Designing a nanobody against RecX

The site on the regulatory protein RecX from Bdellovibrionales poses a mixed chemical problem. Its helices and loops set lysines and aspartates among methionine, leucine and tryptophan, so a binder has to cover oily surface without burying charges that have no partner. The binder here is a 126-residue nanobody. Nothing below is measured, and every structure and outcome is a computational prediction.

Target sequence: MSIKKRVMDYLAKRDHSEKELKLKLSRLRSWENKKQPLYSKEEIEAVLLWAKTNKWLVAETALAERWSQALDRKKKGIHFINAYLNQKGLPPVKKNEDVELEKAIELLKRKIGQRSVDLSLKIKLKRFLLSRGFDSNTIKKAVSTLT

Starting nanobody: QVQLVESGGGLVQAGGSLRLSCAVSGRGFKIDNAGWFRQAPGKEREFVATINWNSANILYADSVKGRFTISRDTAKNMVFLQMNSLKIEDTALYYCAVKAFVKGPGDGIYTSRFYWGQGTQVTVSS

The two are predicted to dock like this:
Amino acid sequence: MSIKKRVMDYLAKRDHSEKELKLKLSRLRSWENKKQPLYSKEEIEAVLLWAKTNKWLVAETALAERWSQALDRKKKGIHFINAYLNQKGLPPVKKNEDVELEKAIELLKRKIGQRSVDLSLKIKLKRFLLSRGFDSNTIKKAVSTLT
Amino acid sequence: QVQLVESGGGLVQAGGSLRLSCAVSGRGFKIDNAGWFRQAPGKEREFVATINWNSANILYADSVKGRFTISRDTAKNMVFLQMNSLKIEDTALYYCAVKAFVKGPGDGIYTSRFYWGQGTQVTVSS
Repeated sequence: MSIKKRVMDYLAKRDHSEKELKLKLSRLRSWENKKQPLYSKEEIEAVLLWAKTNKWLVAETALAERWSQALDRKKKGIHFINAYLNQKGLPPVKKNEDVELEKAIELLKRKIGQRSVDLSLKIKLKRFLLSRGFDSNTIKKAVSTLT
Repeated sequence: QVQLVESGGGLVQAGGSLRLSCAVSGRGFKIDNAGWFRQAPGKEREFVATINWNSANILYADSVKGRFTISRDTAKNMVFLQMNSLKIEDTALYYCAVKAFVKGPGDGIYTSRFYWGQGTQVTVSS
């Protein structure tokens, strides 16, 4: 299969970062010899340059913004978002403090339900928000609204 | 936003021809690339043909090279696929797609993304 066709088939399913495509292509193995890469490093570099030059790849900043918005809808904090983007080879996005606080408060409301909020629960809620990737300032502000 | 509407699908005998059309409409967009993709029953969507909007550089899947021709009309924002020498294996739902910049009203950031039509069915009979 032509390396260009394979790239276009990946992109038809969804947008990919350049790093994602590079990893997917580099993991492919010859069906005759599973230890042999299907494509050379030079072939992979050439097809990625071709895809960039022909504007089949979304600009990294635009892709980072789109994926950060999707993760915002899943109520992930800024640390989670930027770790995800970094793993994909994308630049970090700027923190929007209002959006971060809104996400954190919404999660706390769902987690608390009808319970009264004591000190023990506040500690658990801070730990919960930390696990979702919120920064310390957002966690402090969100939990402070629970009096 | 960007909307795509395909037309020209239908039932055709093997060896026959069809011409697919795709009208791209909306406000505040610029097309970077256009293409045709297809999905046969039980298979994943696959690439058929693409054309760069400005340079007119074209790429075909090997399975359609020499039989299909992609073109575009930049004045009317239309994309075409002339399909000749059709085979039973060409039976699929054919999607028009564009990769386009769209200006967001609030952010001032242009976003380049794929936009897809609903698809038009092409059925090739023996």

Numbering runs sequentially along each chain, with no antibody scheme, and residues belong to the binder unless marked as the target's. Each trial makes one or more swaps in the template, the best design so far. The first template is the starting nanobody, which has no reliably predicted position on RecX.

Trial 1 makes D107→E and T111→S in CDR3. Predicted affinity, with the template as reference, is roughly maintained. Both swaps are conservative, keeping a carboxylate and a hydroxyl, and neither new residue touches the target consistently. The template stays.

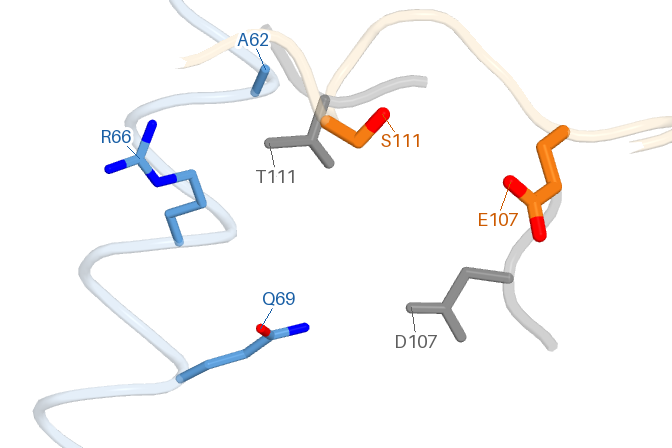
D107→E and T111→S near target A62, R66 and Q69, with old side chains gray, new ones orange and target residues blue. Throughout, dashed lines are the polar contacts of just the one model drawn; the text goes by what most predictions agree on, which may be fewer bonds.

Trial 2 enters N52→H in CDR2 with S112→D in CDR3. Predicted verdict: a greatly improved binder. A defined complex emerges, with H52 against target N54. D112 lies on target V58 and A59 and hydrogen-bonds to the latter's backbone, a natural role for a carboxylate beside a loop. Either swap could be responsible, and both pass into the new template.

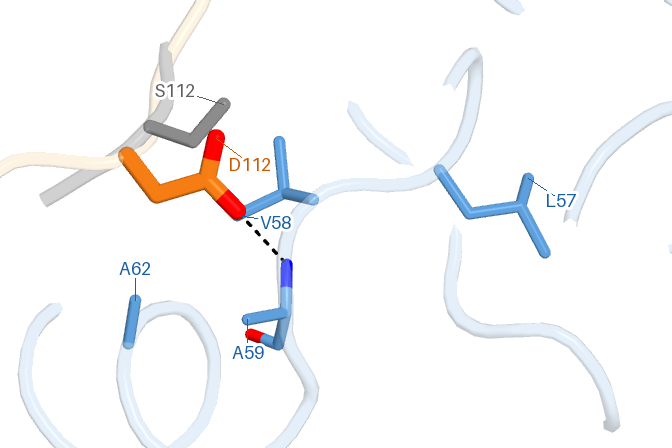
S112→D beside target L57, V58, A59 and A62.

In trial 3, owing to K99→R in CDR3, the modelled complex weakens sharply. K99 hydrogen-bonds to the backbone of target K55 and runs along target W56, L57 and V58, whereas the variant cannot be placed reliably. Arginine keeps the charge, so its broader head may fit poorly. K99 stays.

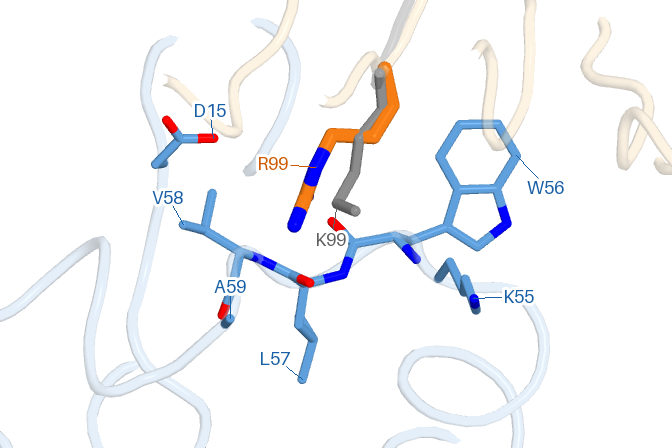
K99→R with target D15 and the loop from K55 to A59.

Trial 4 makes D32→Y in CDR1. One would expect this variant to bind far more weakly than the template. Tyrosine still rests on target K55, but without aspartate's complementary charge. Elsewhere, R45 loses its hydrogen bond to the backbone of target A12, D62 its salt bridge with target K5, and D112 its packing against target A59. The swap is dropped.

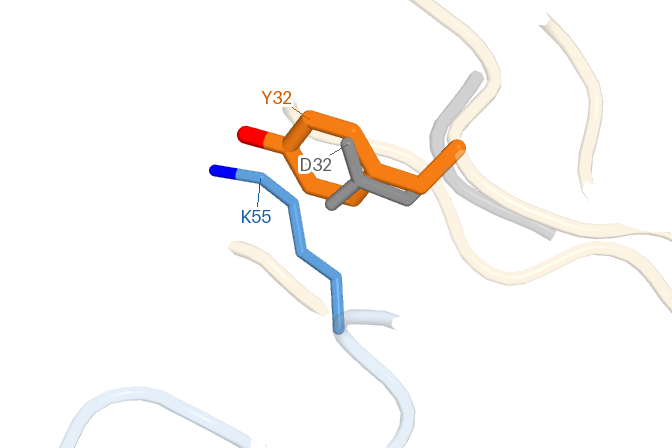
D32→Y next to target K55.

Trial 5 makes N33→W in CDR1, and predicted affinity falls steeply from the template's. N33 hydrogen-bonds to the backbone of target N54 and K55 and touches target W56. The variant has no dependable binding geometry, probably because an indole is too large so close to the target backbone. It is set aside.

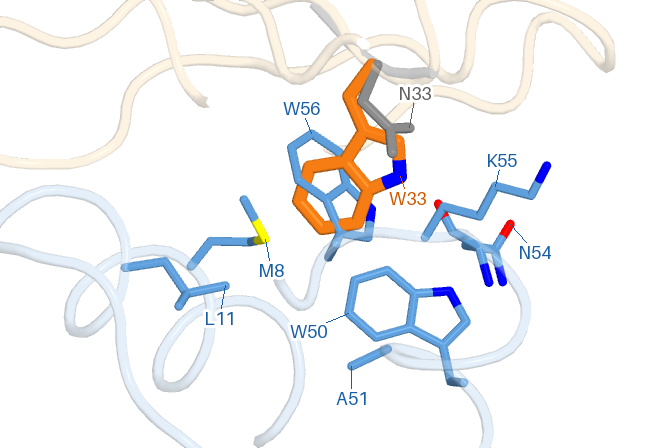
N33→W laid onto the template's pose, near target M8, W50, N54, K55 and W56.

Trial 6 enters D32→Y with N33→A. Predicted verdict: a severely impaired binder. The pair removes both the charge beside target K55 and the amide that bonds to the target backbone, and no clear complex results. Since D32→Y is damaging alone, this says little about alanine. Neither swap is kept.

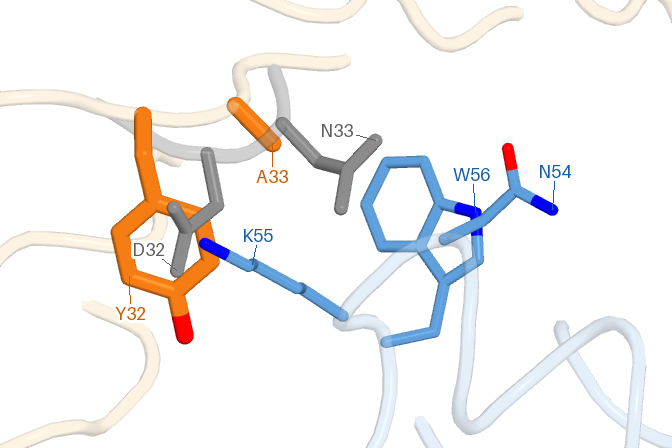
D32→Y and N33→A beside target N54, K55 and W56.

In trial 7, owing to L59→I in CDR2 and D112→H in CDR3, the computed complex weakens greatly. In the template, L59 leans on target K4 and K5, and D112 bonds to the backbone of target A59. The variant's placement is uncertain. Altered branching or the missing carboxylate could be the cause, and both swaps are dropped.

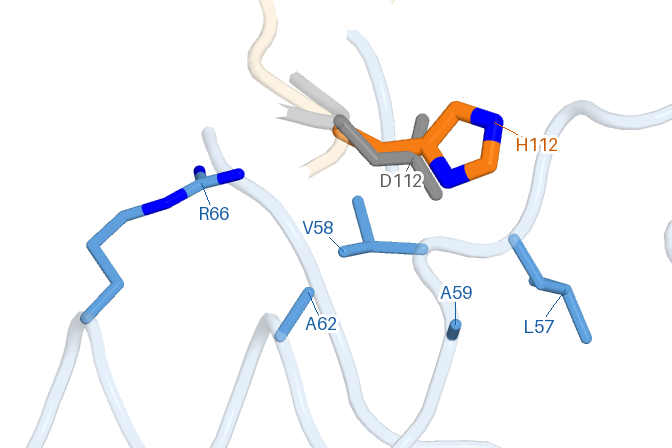
D112→H near target V58, A59, A62 and R66.

Trial 8 combines T50→L and L59→F in CDR2. One would expect much weaker binding than the template's. T50 sits against target W56 and L59 against target K4 and K5, but the variant has no trustworthy pose. Both replacements are larger, so crowding is plausible, as is a cost from losing the hydroxyl. The template stands.

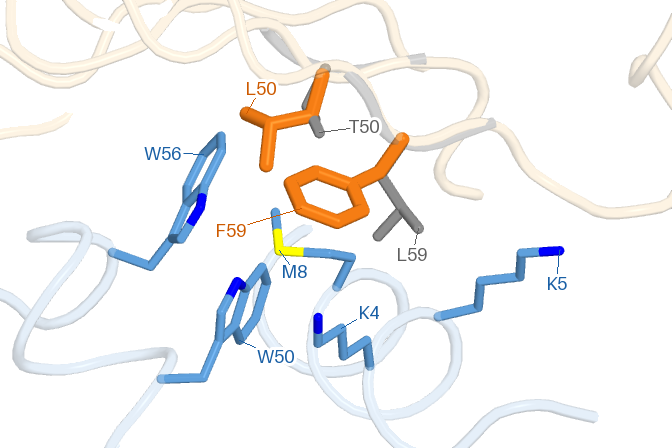
T50→L and L59→F laid onto the template's pose, with target K4, K5, M8, W50 and W56.

Trial 9 makes L59→W and, in CDR3, R113→I. Predicted affinity decreases greatly against the template. R113 lies near the like-charged target R66, so removing its charge might seem helpful, yet the variant loses its defined position. Any relief may be outweighed by tryptophan's bulk beside target K4 and K5, or the arginine may itself be useful. Both swaps are discarded.

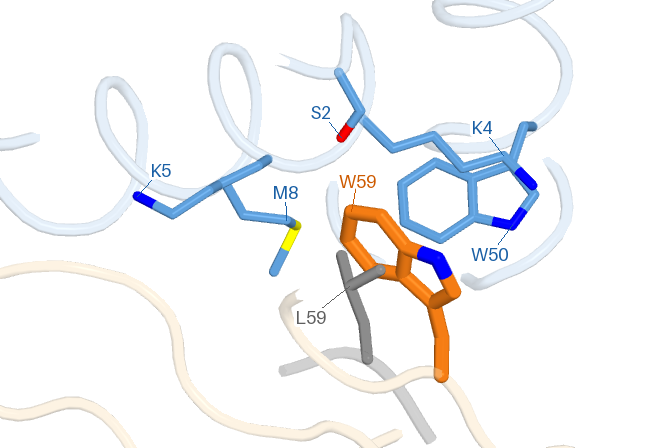
L59→W among target S2, K4, K5, M8 and W50.

Trial 10 enters G28→T with D32→Y, both in CDR1. Predicted verdict: a much poorer binder. Position 28 makes no lasting contact either way, and Y32 remains on target K55. The losses of trial 4 recur. E46 gains a salt bridge with target K5, A61 packs against that lysine, and K99 bonds to the backbone of target L57, apparently without compensating. The template is unchanged.

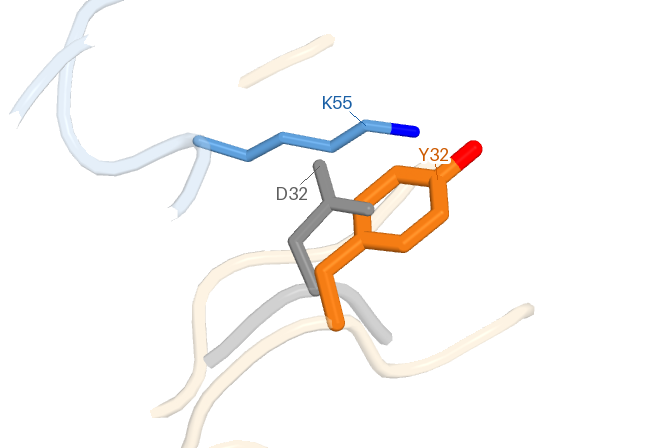
D32→Y with target K55.

In trial 11, owing to F114→N in CDR3, the modelled complex becomes far weaker. F114 lies against target W56, and with asparagine the nanobody has no settled placement. The amide presumably gives up that packing without finding a useful substitute. F114 is retained.

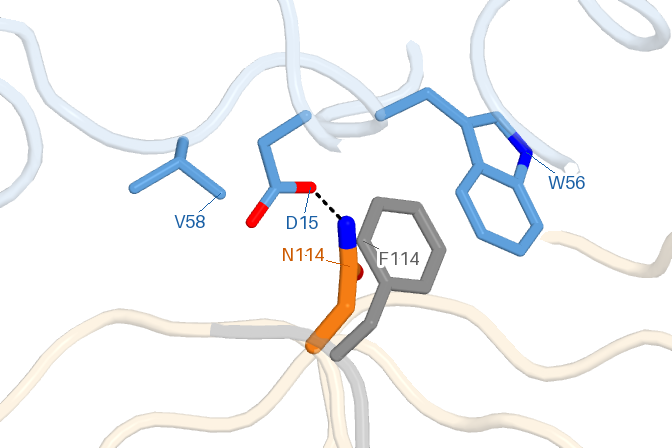
F114→N near target D15, W56 and V58.

Trial 12 makes K99→D. This variant would be expected to bind far less tightly than the template. Aspartate reverses the charge and is probably too short to follow target W56 to V58 as lysine does, and no reliable pose remains. Together with trial 3, this suggests a need for lysine's particular reach and shape, and K99 stays.

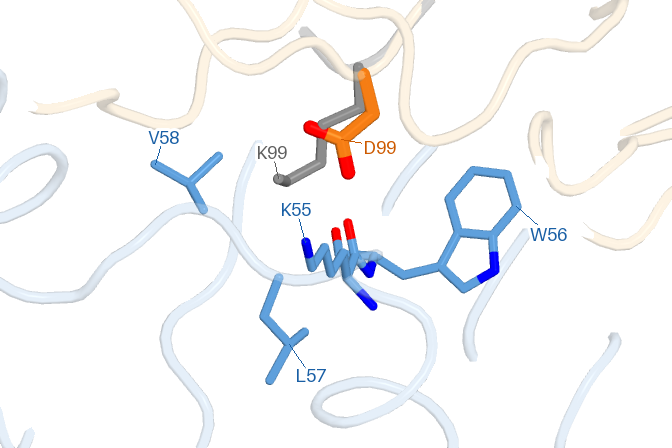
K99→D laid onto the template's pose, beside target K55, W56, L57 and V58.

Trial 13 pairs A34→P in CDR1 with L59→F. Computed affinity drops far below the template's. Position 34 only grazes target W56 before and after, while F59 keeps target K4 and trades target K5 for W50. The salt bridge to target K5 passes from D62 to E46, and T50 gains a hydrogen bond to target W56. R45 exchanges its hydrogen bond to target A12 for packing, and K99 leaves target V58. These mixed changes do not clearly explain so large a drop. Neither swap is kept.

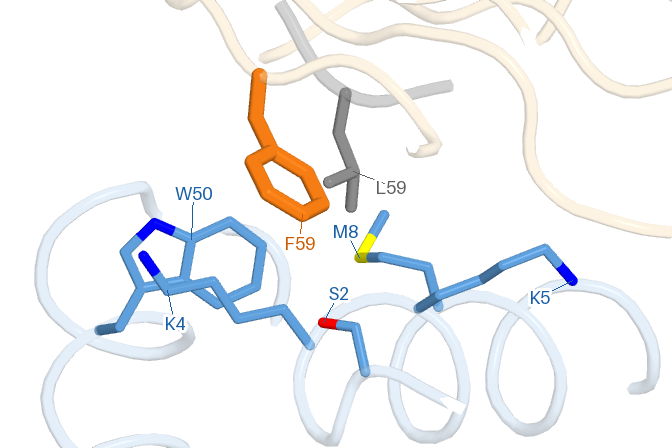
L59→F among target S2, K4, K5, M8 and W50.

Trial 14 enters D32→W. Predicted verdict: a heavily impaired binder. The indole still meets target K55, but the nanobody shifts, and R45, D62 and D112 lose the same contacts as in trial 4. A large neutral ring here seems to disturb the seating of the whole interface. D32 stays.

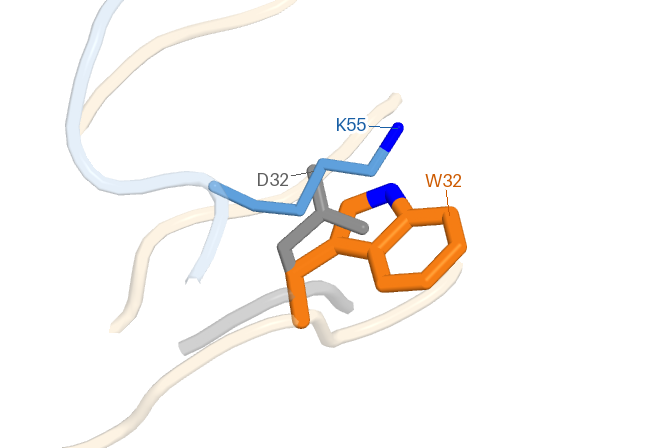
D32→W next to target K55.

In trial 15, owing to K30→S in CDR1, the modelled complex strengthens. Neither residue holds a contact with the target. Elsewhere, K99 gains a hydrogen bond to the backbone of target L57, and E44 loses its salt bridge with target K13. Less positive charge facing a lysine-rich site may help, although the contacts do not settle the reason. This variant becomes the template.

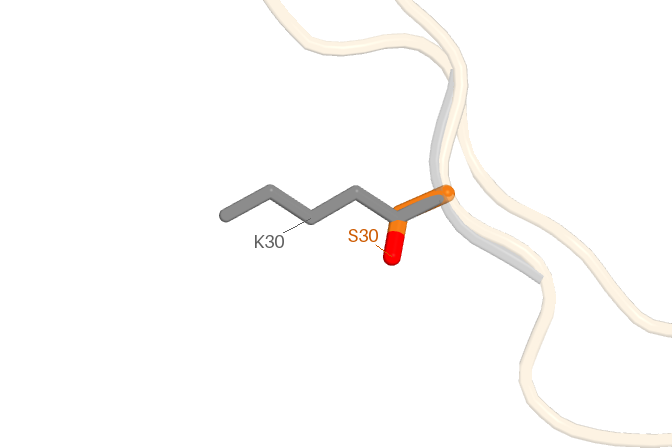
K30→S, with no target residue close enough to draw.

Trial 16 combines N33→A and F114→T. One would expect this variant to bind more tightly than the template. A33 gives up asparagine's hydrogen bonds and nestles against target K55 and W56. T114 leaves target W56 and hydrogen-bonds to target D15 through both backbone and side chain. Framework F37 now meets target M8 and W56, perhaps making up for the lost ring, and E44 regains target K13. Meanwhile F47 loses its packing on target D9, and Y60 and D62 lose their polar links to target K5. Neither swap can be credited alone, and both enter the template.

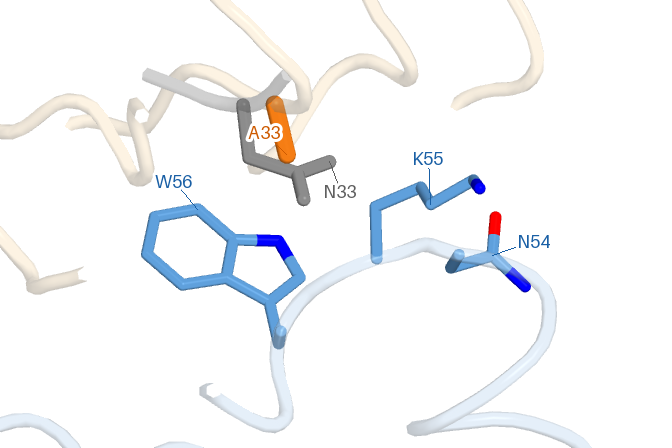
N33→A beside target N54, K55 and W56.

Trial 17 makes A33→S and R113→I. Predicted affinity decreases sharply relative to the template. S33 keeps target W56 and bonds to the backbone of target N54, but no longer packs against target K55. I113 only brushes target R66, against which R113 packs despite their like charges. D112 loses its packing on target V58 and A59, and T114 its backbone bond to target D15. R113 may therefore brace its neighbours, though serine could share the blame. Both swaps are dropped.

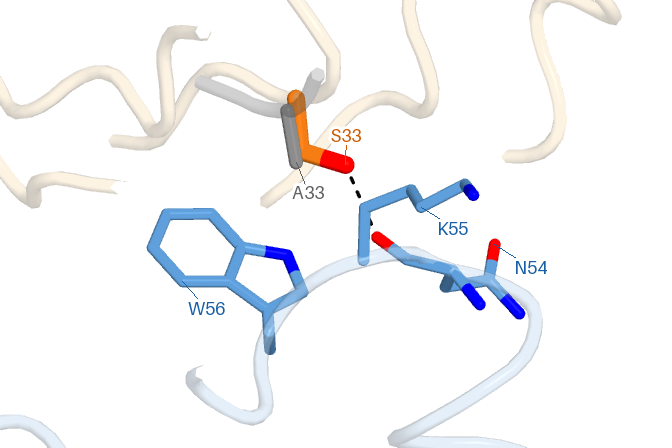
A33→S beside target N54, K55 and W56.

Trial 18 enters L59→I with A97→V in CDR3. Predicted verdict: a far weaker binder. In this template L59 rests on target K4 and W50, and A97 just reaches target W56. The variant has no well-defined pose. Both new side chains branch next to the backbone, which may fit poorly at either position. The template stands.

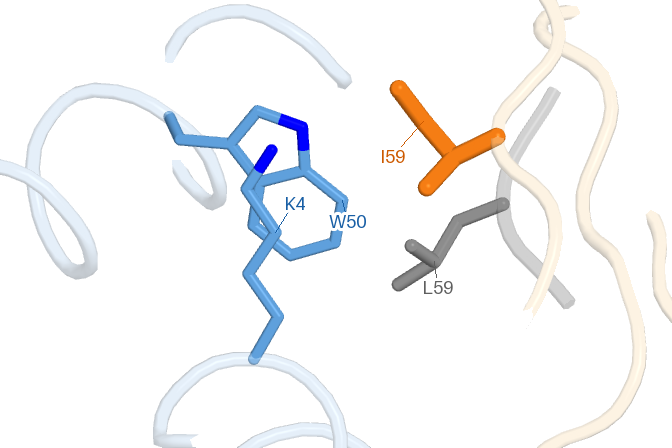
L59→I near target K4 and W50.

The best design overall comes from trial 16 and carries K30→S, N33→A, N52→H, S112→D and F114→T. It is predicted to bind far better than the start, with a confidently modelled interface.

Final sequence: QVQLVESGGGLVQAGGSLRLSCAVSGRGFSIDAAGWFRQAPGKEREFVATIHWNSANILYADSVKGRFTISRDTAKNMVFLQMNSLKIEDTALYYCAVKAFVKGPGDGIYTDRTYWGQGTQVTVSS

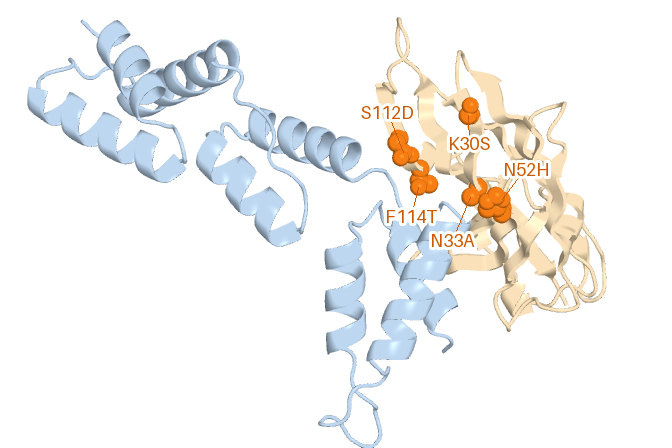
The final complex, with the target pale blue, the binder pale orange and side chains that differ from the start as orange spheres.

The predictions favor a binder that surrounds target W56, here with A33, F37, T50 and K99, and follows the adjoining backbone with polar groups. In CDR3 they favor lysine at 99, aspartate at 112 against the backbone of target A59, and threonine at 114 facing target D15, the last tested only alongside a small alanine at 33. D32 and H52 cover target K55 and N54, L59 fits against target K4 and W50, and serine is preferred to lysine at 30. The framework also carries much of the interface: E44 and E46 pair with target K13 and K5, while R45, F47 and W116 line the same helix.

The predictions disfavor large aromatics at 32 and 33, arginine or aspartate at 99, and asparagine at 114. Every variant replacing L59, D112 or R113 also fares much worse, though always with a second swap present. On this site they favor compact, closely fitting side chains and acidic partners for the target's lysines over added bulk.